# Substitutions in a nanobody directed at a Planctomycetota stress responsive protein

The target is a stress responsive protein from Planctomycetota, and the sequence shown may be one domain of it. The site consists of a helical stretch, the strand that follows it and nearby loop residues.

Target sequence: MLSHAVYFTMKDKGSIKSLIESCRTHLTNHPGVLSFAVGTCASEYDRQVNDRDFDVALEIIFESHAAHDTYQTSDRHQQFIADNAEKWAQVRVFDVDVDTLERN

Starting nanobody (VHH) sequence: QLQLVESGGGLVQAGGSLRLSCTASGSYIFAGWFRQGPGKEREFVAYIWGDSGSTYYADSVKGRFTISRDNAKNTLYLQMNSLKSEDTAVYYCAAFVNRGGILRMVWGKGTRVTVSS

Predicted complex (target, then binder):
């Protein structure tokens, strides 16, 4: 089980909404995705430990490394990069081998 | 600091061919070409992955343009065939790079391509 988290800083903040819509269009409905979330910085949480240096966060849990790798090489993922990469000022990626997942 | 140096732009007749080159000073995750026509927004043309060499093309250039690379020279090429007036643009080499765990686009200065009818 792999958690894939991506934090985008946009060159132009007017592009935040279009990036989120592009995520919905190209990055949803991939095989082996257990959860998909995309959103903006909740800047009201401003403790010293909070990292608020991002505009859009994309957080996906894949059932396996293979599902992640299939997603990464998919045509829809490549189209997402082609459409959006020039809009990014920074991208930070965090890949986690999930040890514990609790569901209620 | 990755640097990108483009060359090979010029004036060409419609239906003709032109080859662009881009020399990179370091490694990249993917690299490729974008273009900006007169009065238009910059648009994607083609890119190639640094590790696998897999390629991806914009629909408007598929079958006419080919991206390739020479790893020994750290140079990528854009072979442009069957050129049309709508291909007139400044062509930019761009690379997506990892610097200190932060991923970002780096851009060349561009090379002008003019397709005359």

The structures and all effects on binding are a prediction model's presumably reasonable guesses, and none is measured. Residues are numbered sequentially along each chain, not by an antibody scheme. Each mutant is made from and compared with the baseline, the best design up to that point.

## Val97 to Glu

Changing Val97 to Glu, in the nanobody's third complementarity-determining region (CDR3), is predicted to be deleterious. A small hydrophobic side chain becomes an acidic one, but the model cannot place either the starting design or the mutant reliably on the target, so no contacts explain the difference. The starting design remains the baseline.

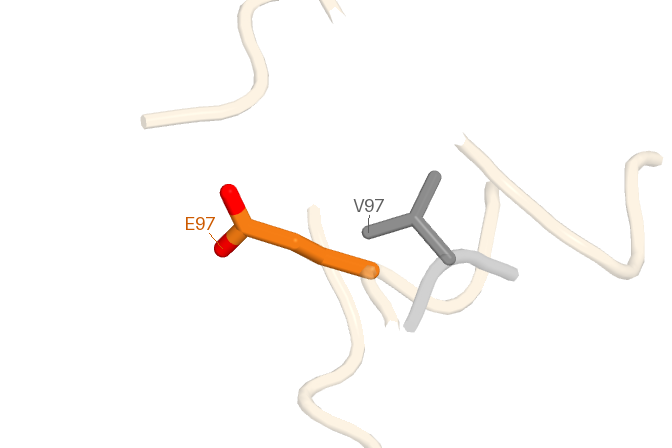
Val97 to Glu, with the old side chain gray and the new one orange; target residues, blue in close-ups, are too distant to appear here. In every panel, a dashed line is a polar contact in that particular model; the text goes by what most predictions agree on, which may be fewer bonds.

## Gly50 to Arg

With Gly50 to Arg in CDR2, the nanobody is predicted to bind far better. It now takes a defined position on the target, yet Arg50 itself makes no consistent contact there. The benefit may be indirect: glycine allows unusual backbone freedom, and replacing it could restrict the loop beside nanobody Trp49. This mutant becomes the baseline.

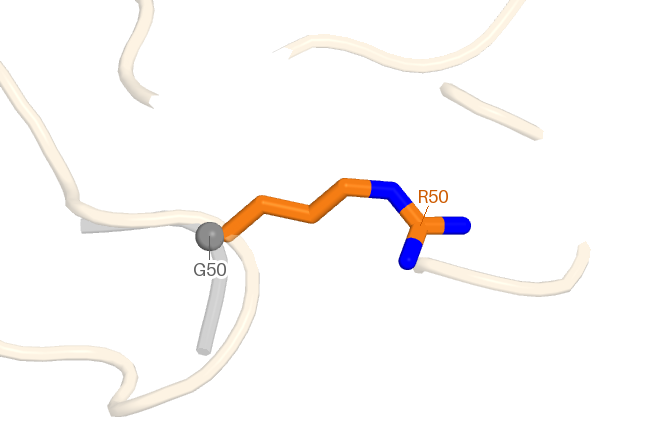
Gly50 to Arg, with no target residue near enough to be drawn.

## Ile29 to Leu

The CDR1 substitution Ile29 to Leu comes out behind in the prediction. Neither side chain engages the target steadily, so the contacts do not account for the result. Moving the branch point of the side chain might alter packing within the loop. Ile29 stays.

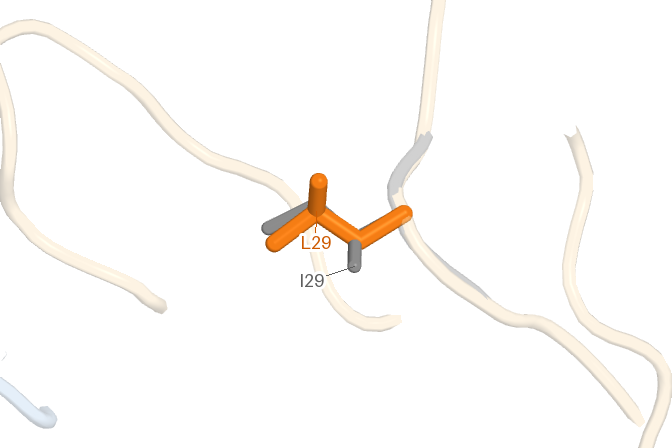
Ile29 to Leu, with no target residue in drawing range.

## Tyr56 to His and Met105 to Tyr

Combining Tyr56 to His, at the end of CDR2, with Met105 to Tyr in CDR3 makes the nanobody far less likely to bind, by the model. In the baseline, Tyr56 lies against Gln78, Gln79 and Ala82 of the target's helical stretch and hydrogen bonds to Gln79, while Met105 rests on target Ala85.

The mutant no longer has a well-defined binding position. Histidine offers a smaller, more polar ring, and a rigid tyrosine may not fit where flexible methionine does. Either substitution or both could be responsible, and neither is kept.

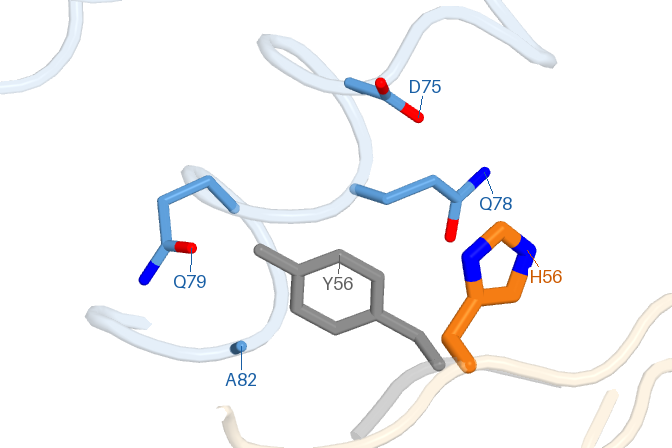
Tyr56 to His beside target Asp75, Gln78, Gln79 and Ala82.

## Leu103 to Ile and Arg104 to Ser

The modelled interaction gets weaker when Leu103 to Ile and Arg104 to Ser are made together. These CDR3 residues run along the target strand. Ile103 preserves both the backbone hydrogen bond and the packing that Leu103 has with target Val91. Arg104, however, lies against target Gln90 and hydrogen bonds to it, whereas the short Ser104 only grazes target Ala89.

Nanobody Phe96 also loses its contact with Val91. The missing arginine interactions are a plausible cause, although this pair does not isolate them. The baseline is unchanged.

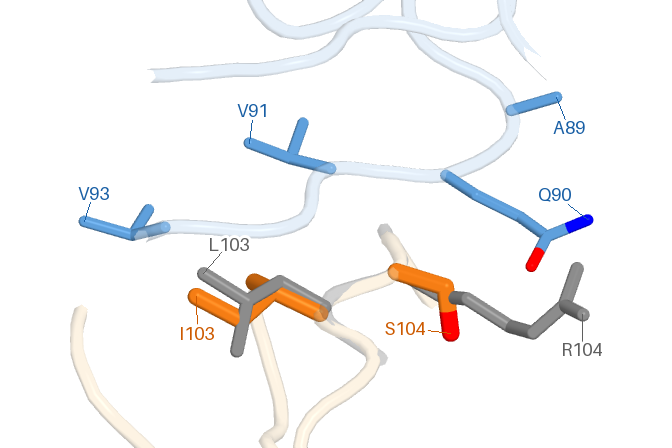
Leu103 to Ile and Arg104 to Ser, with target Ala89, Gln90, Val91 and Val93.

## Leu103 to Ala

Leu103 to Ala is predicted to be beneficial. Alanine gives up the side-chain packing against target Val91 but retains the hydrogen bond between the two backbones. That packing therefore appears dispensable, and a small side chain may let CDR3 settle more comfortably along the strand. Ala103 joins Arg50 in the baseline.

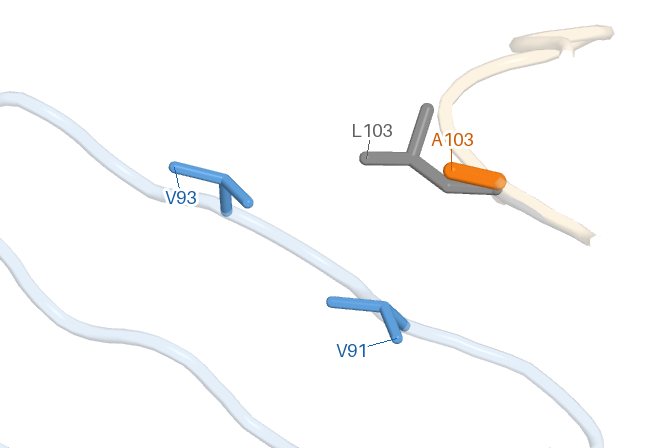
Leu103 to Ala next to target Val91 and Val93.

## Ala103 to Lys

The mutant carrying Ala103 to Lys is predicted to bind far worse. The backbone hydrogen bond to target Val91 survives, but lysine adds no contact, and the neighboring nanobody Arg104 loses both its hydrogen bond and its packing with target Gln90. A long, charged side chain here seems to disturb how the adjacent residue meets the strand. Ala103 is retained.

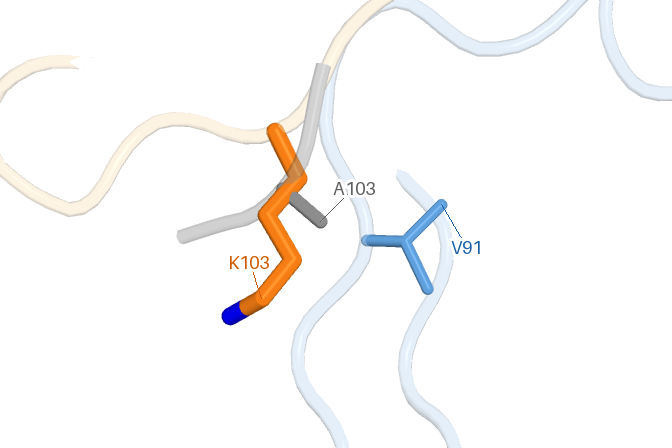
Ala103 to Lys alongside target Val91.

## Ile102 to Leu

Ile102 to Leu, also in CDR3, comes out far behind in the prediction. Isoleucine contacts target Gln90, and leucine reaches both Gln90 and Arg92, but nanobody Arg104 stops packing against Gln90.

The added contact thus brings no net benefit. Isoleucine branches close to the backbone and favors extended conformations, which may suit a segment paired with a strand, though the contacts hardly explain so large an effect. The substitution is dropped.

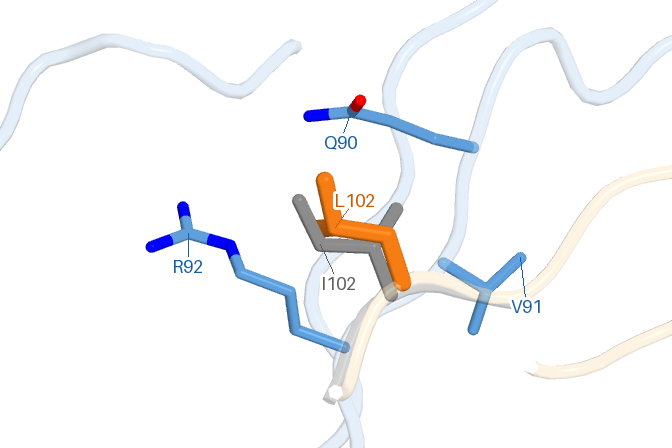
Ile102 to Leu with target Gln90, Val91 and Arg92.

## Tyr56 to Phe and Arg99 to Ser

The modelled interaction gets stronger with Tyr56 to Phe and the CDR3 substitution Arg99 to Ser. Phe56 keeps the ring against target Gln78, Gln79 and Ala82 and, lacking a hydroxyl, loses the hydrogen bond to Gln79. Position 99 has no persistent target contact as either arginine or serine.

The ring's packing appears to matter more than its hydrogen bond. The gain could nevertheless come from the less polar ring, from an indirect effect of removing a charge in CDR3, or from both. Both substitutions enter the baseline.

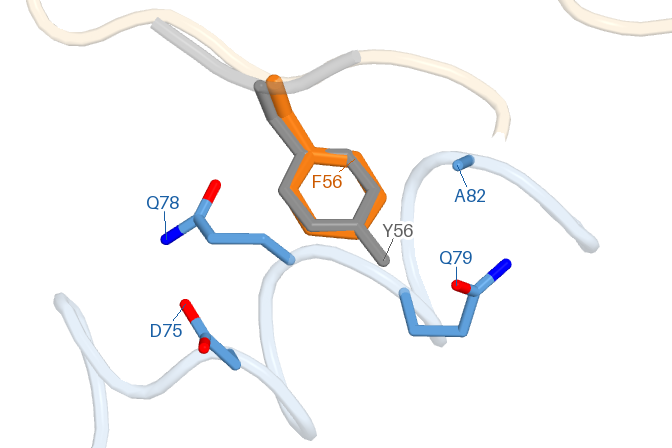
Tyr56 to Phe beside target Asp75, Gln78, Gln79 and Ala82.

## Ile102 to Asp

Ile102 to Asp is predicted to be strongly deleterious. In the current baseline, Ile102 lies against both Gln90 and Arg92 of the target. Aspartate stays on Gln90 and gains a hydrogen bond to it, but leaves Arg92 and forms no salt bridge with it despite their opposite charges.

Elsewhere, nanobody Arg104 loses its hydrogen bond to Gln90, and nanobody Phe34 loses contact with target Glu86. Glutamine and arginine have hydrocarbon stems, which probably explains why a hydrophobic partner suits this seemingly polar patch. Ile102 stays.

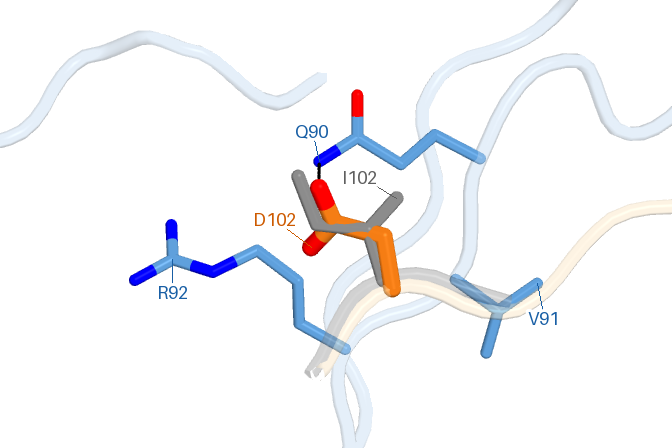
Ile102 to Asp near target Gln90, Val91 and Arg92.

## Phe56 to Tyr and Ala103 to Leu

Restoring two starting residues, through Phe56 to Tyr and Ala103 to Leu, leaves the nanobody less likely to bind, by the model. Tyr56 regains its hydrogen bond to target Gln79, and Leu103 again packs against target Val91. Extra contacts evidently need not improve a design. The result agrees with the earlier preference for alanine over leucine at 103, but it does not establish a separate effect at 56. The baseline keeps Phe56 and Ala103.

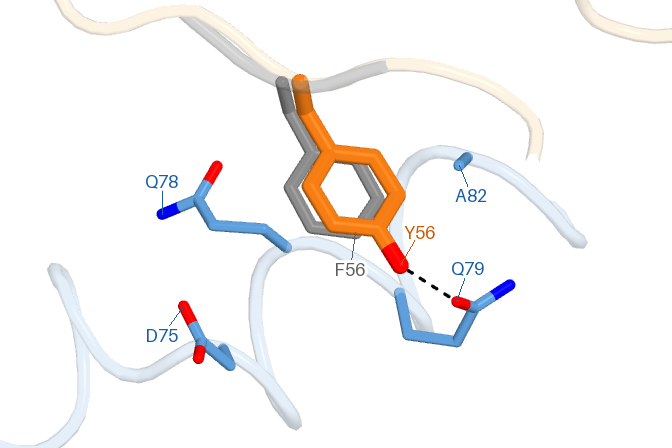
Phe56 to Tyr with target Asp75, Gln78, Gln79 and Ala82.

## Tyr47 to Ser

With Tyr47 to Ser, at the start of CDR2, the nanobody is predicted to bind worse. Tyr47 covers target Gln78, Ile81 and Ala82, and hydrogen bonds to both the side chain and the backbone of Gln78. Serine maintains none of these interactions.

Nanobody Trp49 also parts from target Ile81, and nanobody Phe34 from target Glu86. The tyrosine therefore seems both to grip the helix and to help position other interface residues. It is retained.

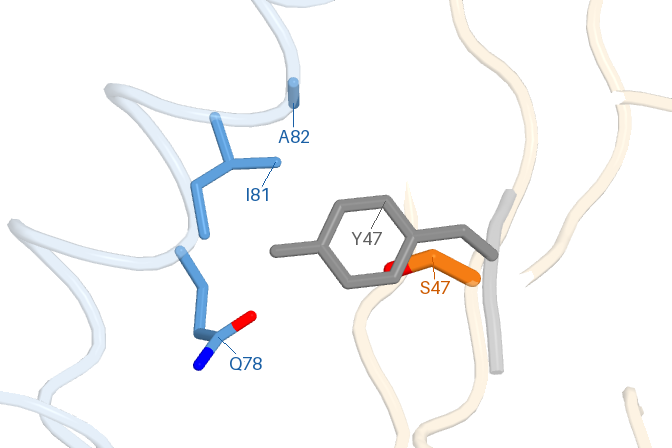
Tyr47 to Ser facing target Gln78, Ile81 and Ala82.

## Ile102 to Thr

Ile102 to Thr weakens the modelled interaction. Threonine still touches target Gln90 but no longer reaches Arg92. It branches near the backbone as isoleucine does, which may be why it costs less than leucine or aspartate, but it is smaller and more polar than isoleucine. Shape and hydrophobic reach both seem to count here, and the baseline stands.

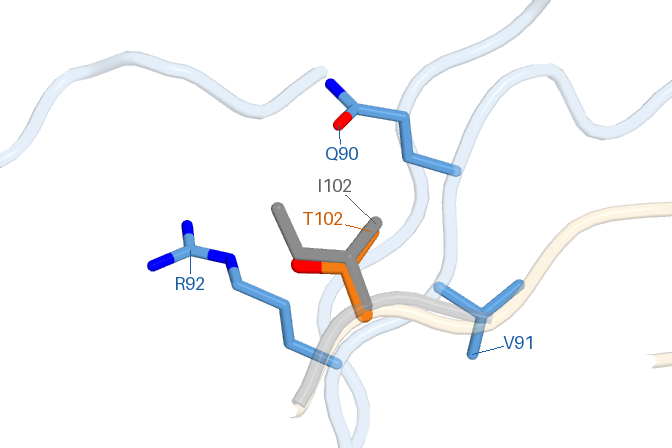
Ile102 to Thr beside target Gln90, Val91 and Arg92.

## Ile102 to Ala and Arg104 to Ile

The double mutant with Ile102 to Ala and Arg104 to Ile comes out behind in the prediction. Both new residues contact target Gln90, but Ala102 falls short of target Arg92. Isoleucine's side chain cannot make the hydrogen bonds that Arg104 forms in this baseline with Gln90 and the backbone of target Ala89. Either loss could contribute, and neither substitution is carried forward.

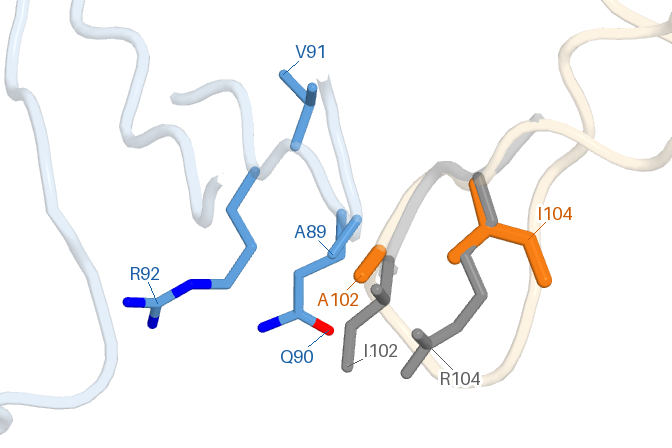
Ile102 to Ala and Arg104 to Ile, with target Ala89, Gln90, Val91 and Arg92.

## Arg104 to Leu

Made alone, Arg104 to Leu is predicted to be deleterious. The hydrogen bonds to target Ala89 and Gln90 disappear along with the packing against Gln90, and leucine only brushes Ala89. Nanobody Trp49 gains packing against target Gln78, which does not make up the difference. This single substitution supports the inference that position 104 needs length and a hydrogen-bonding tip. Arg104 remains.

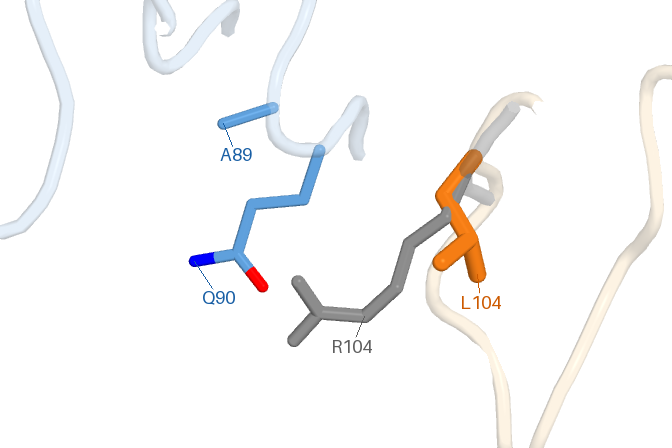
Arg104 to Leu near target Ala89 and Gln90.

## Trp49 to Ser and Ala103 to Ser

Pairing Trp49 to Ser in CDR2 with Ala103 to Ser makes the modelled interaction far weaker. In the baseline, Trp49 hydrogen bonds to target Gln78 and leans on Ile81, while Ala103 pairs with the backbone of target Val91. The model finds no reliable placement for the mutant. Removing the large indole ring is the more drastic chemical change, but a contribution from Ser103 cannot be excluded. Both substitutions are discarded.

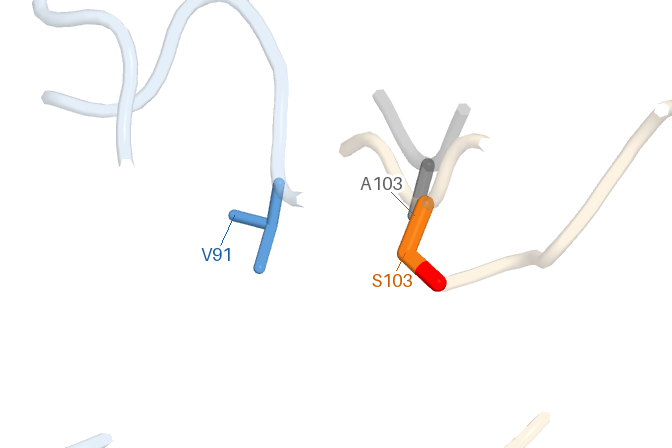
Ala103 to Ser next to target Val91.

## The design with Gly50 to Arg, Tyr56 to Phe, Arg99 to Ser and Leu103 to Ala

The best design overall carries these four substitutions. It is predicted to bind far better than the starting nanobody, and its interface is modelled with confidence.

Final sequence: QLQLVESGGGLVQAGGSLRLSCTASGSYIFAGWFRQGPGKEREFVAYIWRDSGSTFYADSVKGRFTISRDNAKNTLYLQMNSLKSEDTAVYYCAAFVNSGGIARMVWGKGTRVTVSS

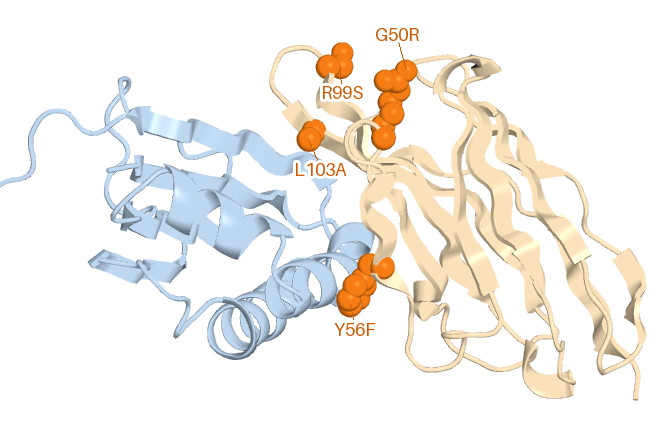
The whole final complex, with the target pale blue, the nanobody pale orange and the side chains that differ from the start shown as orange spheres.

## What the predictions favor against this target

On the target's helical stretch, the predictions favor aromatic side chains. Nanobody Tyr47, Trp49 and Phe56, joined by Phe30 and Phe44, together cover target Gln78, Gln79, Ile81 and Ala82. The evidence is most direct for Tyr47, which combines ring packing with hydrogen bonds. Further along, nanobody Met105 meets target Ala85, and target Glu86 is flanked by nanobody Phe34 and Trp107 and forms a salt bridge with Arg42. Nanobody Phe96 lies against target Trp88 and Val91. None of these further positions is tested alone.

Along the target strand, the predictions favor a hydrophobic, beta-branched isoleucine at nanobody position 102, a small alanine at 103 whose backbone pairs with target Val91, and a long, hydrogen-bonding arginine at 104. Away from direct contact, they strongly favor arginine over glycine at 50.

The predictions disfavor leucine or small polar residues at 102, lysine at 103, shorter replacements for Arg104, and trading the aromatic residues on the helix for smaller polar ones. An added hydrogen bond or packing contact is not enough to recommend a substitution, particularly when neighboring residues lose theirs.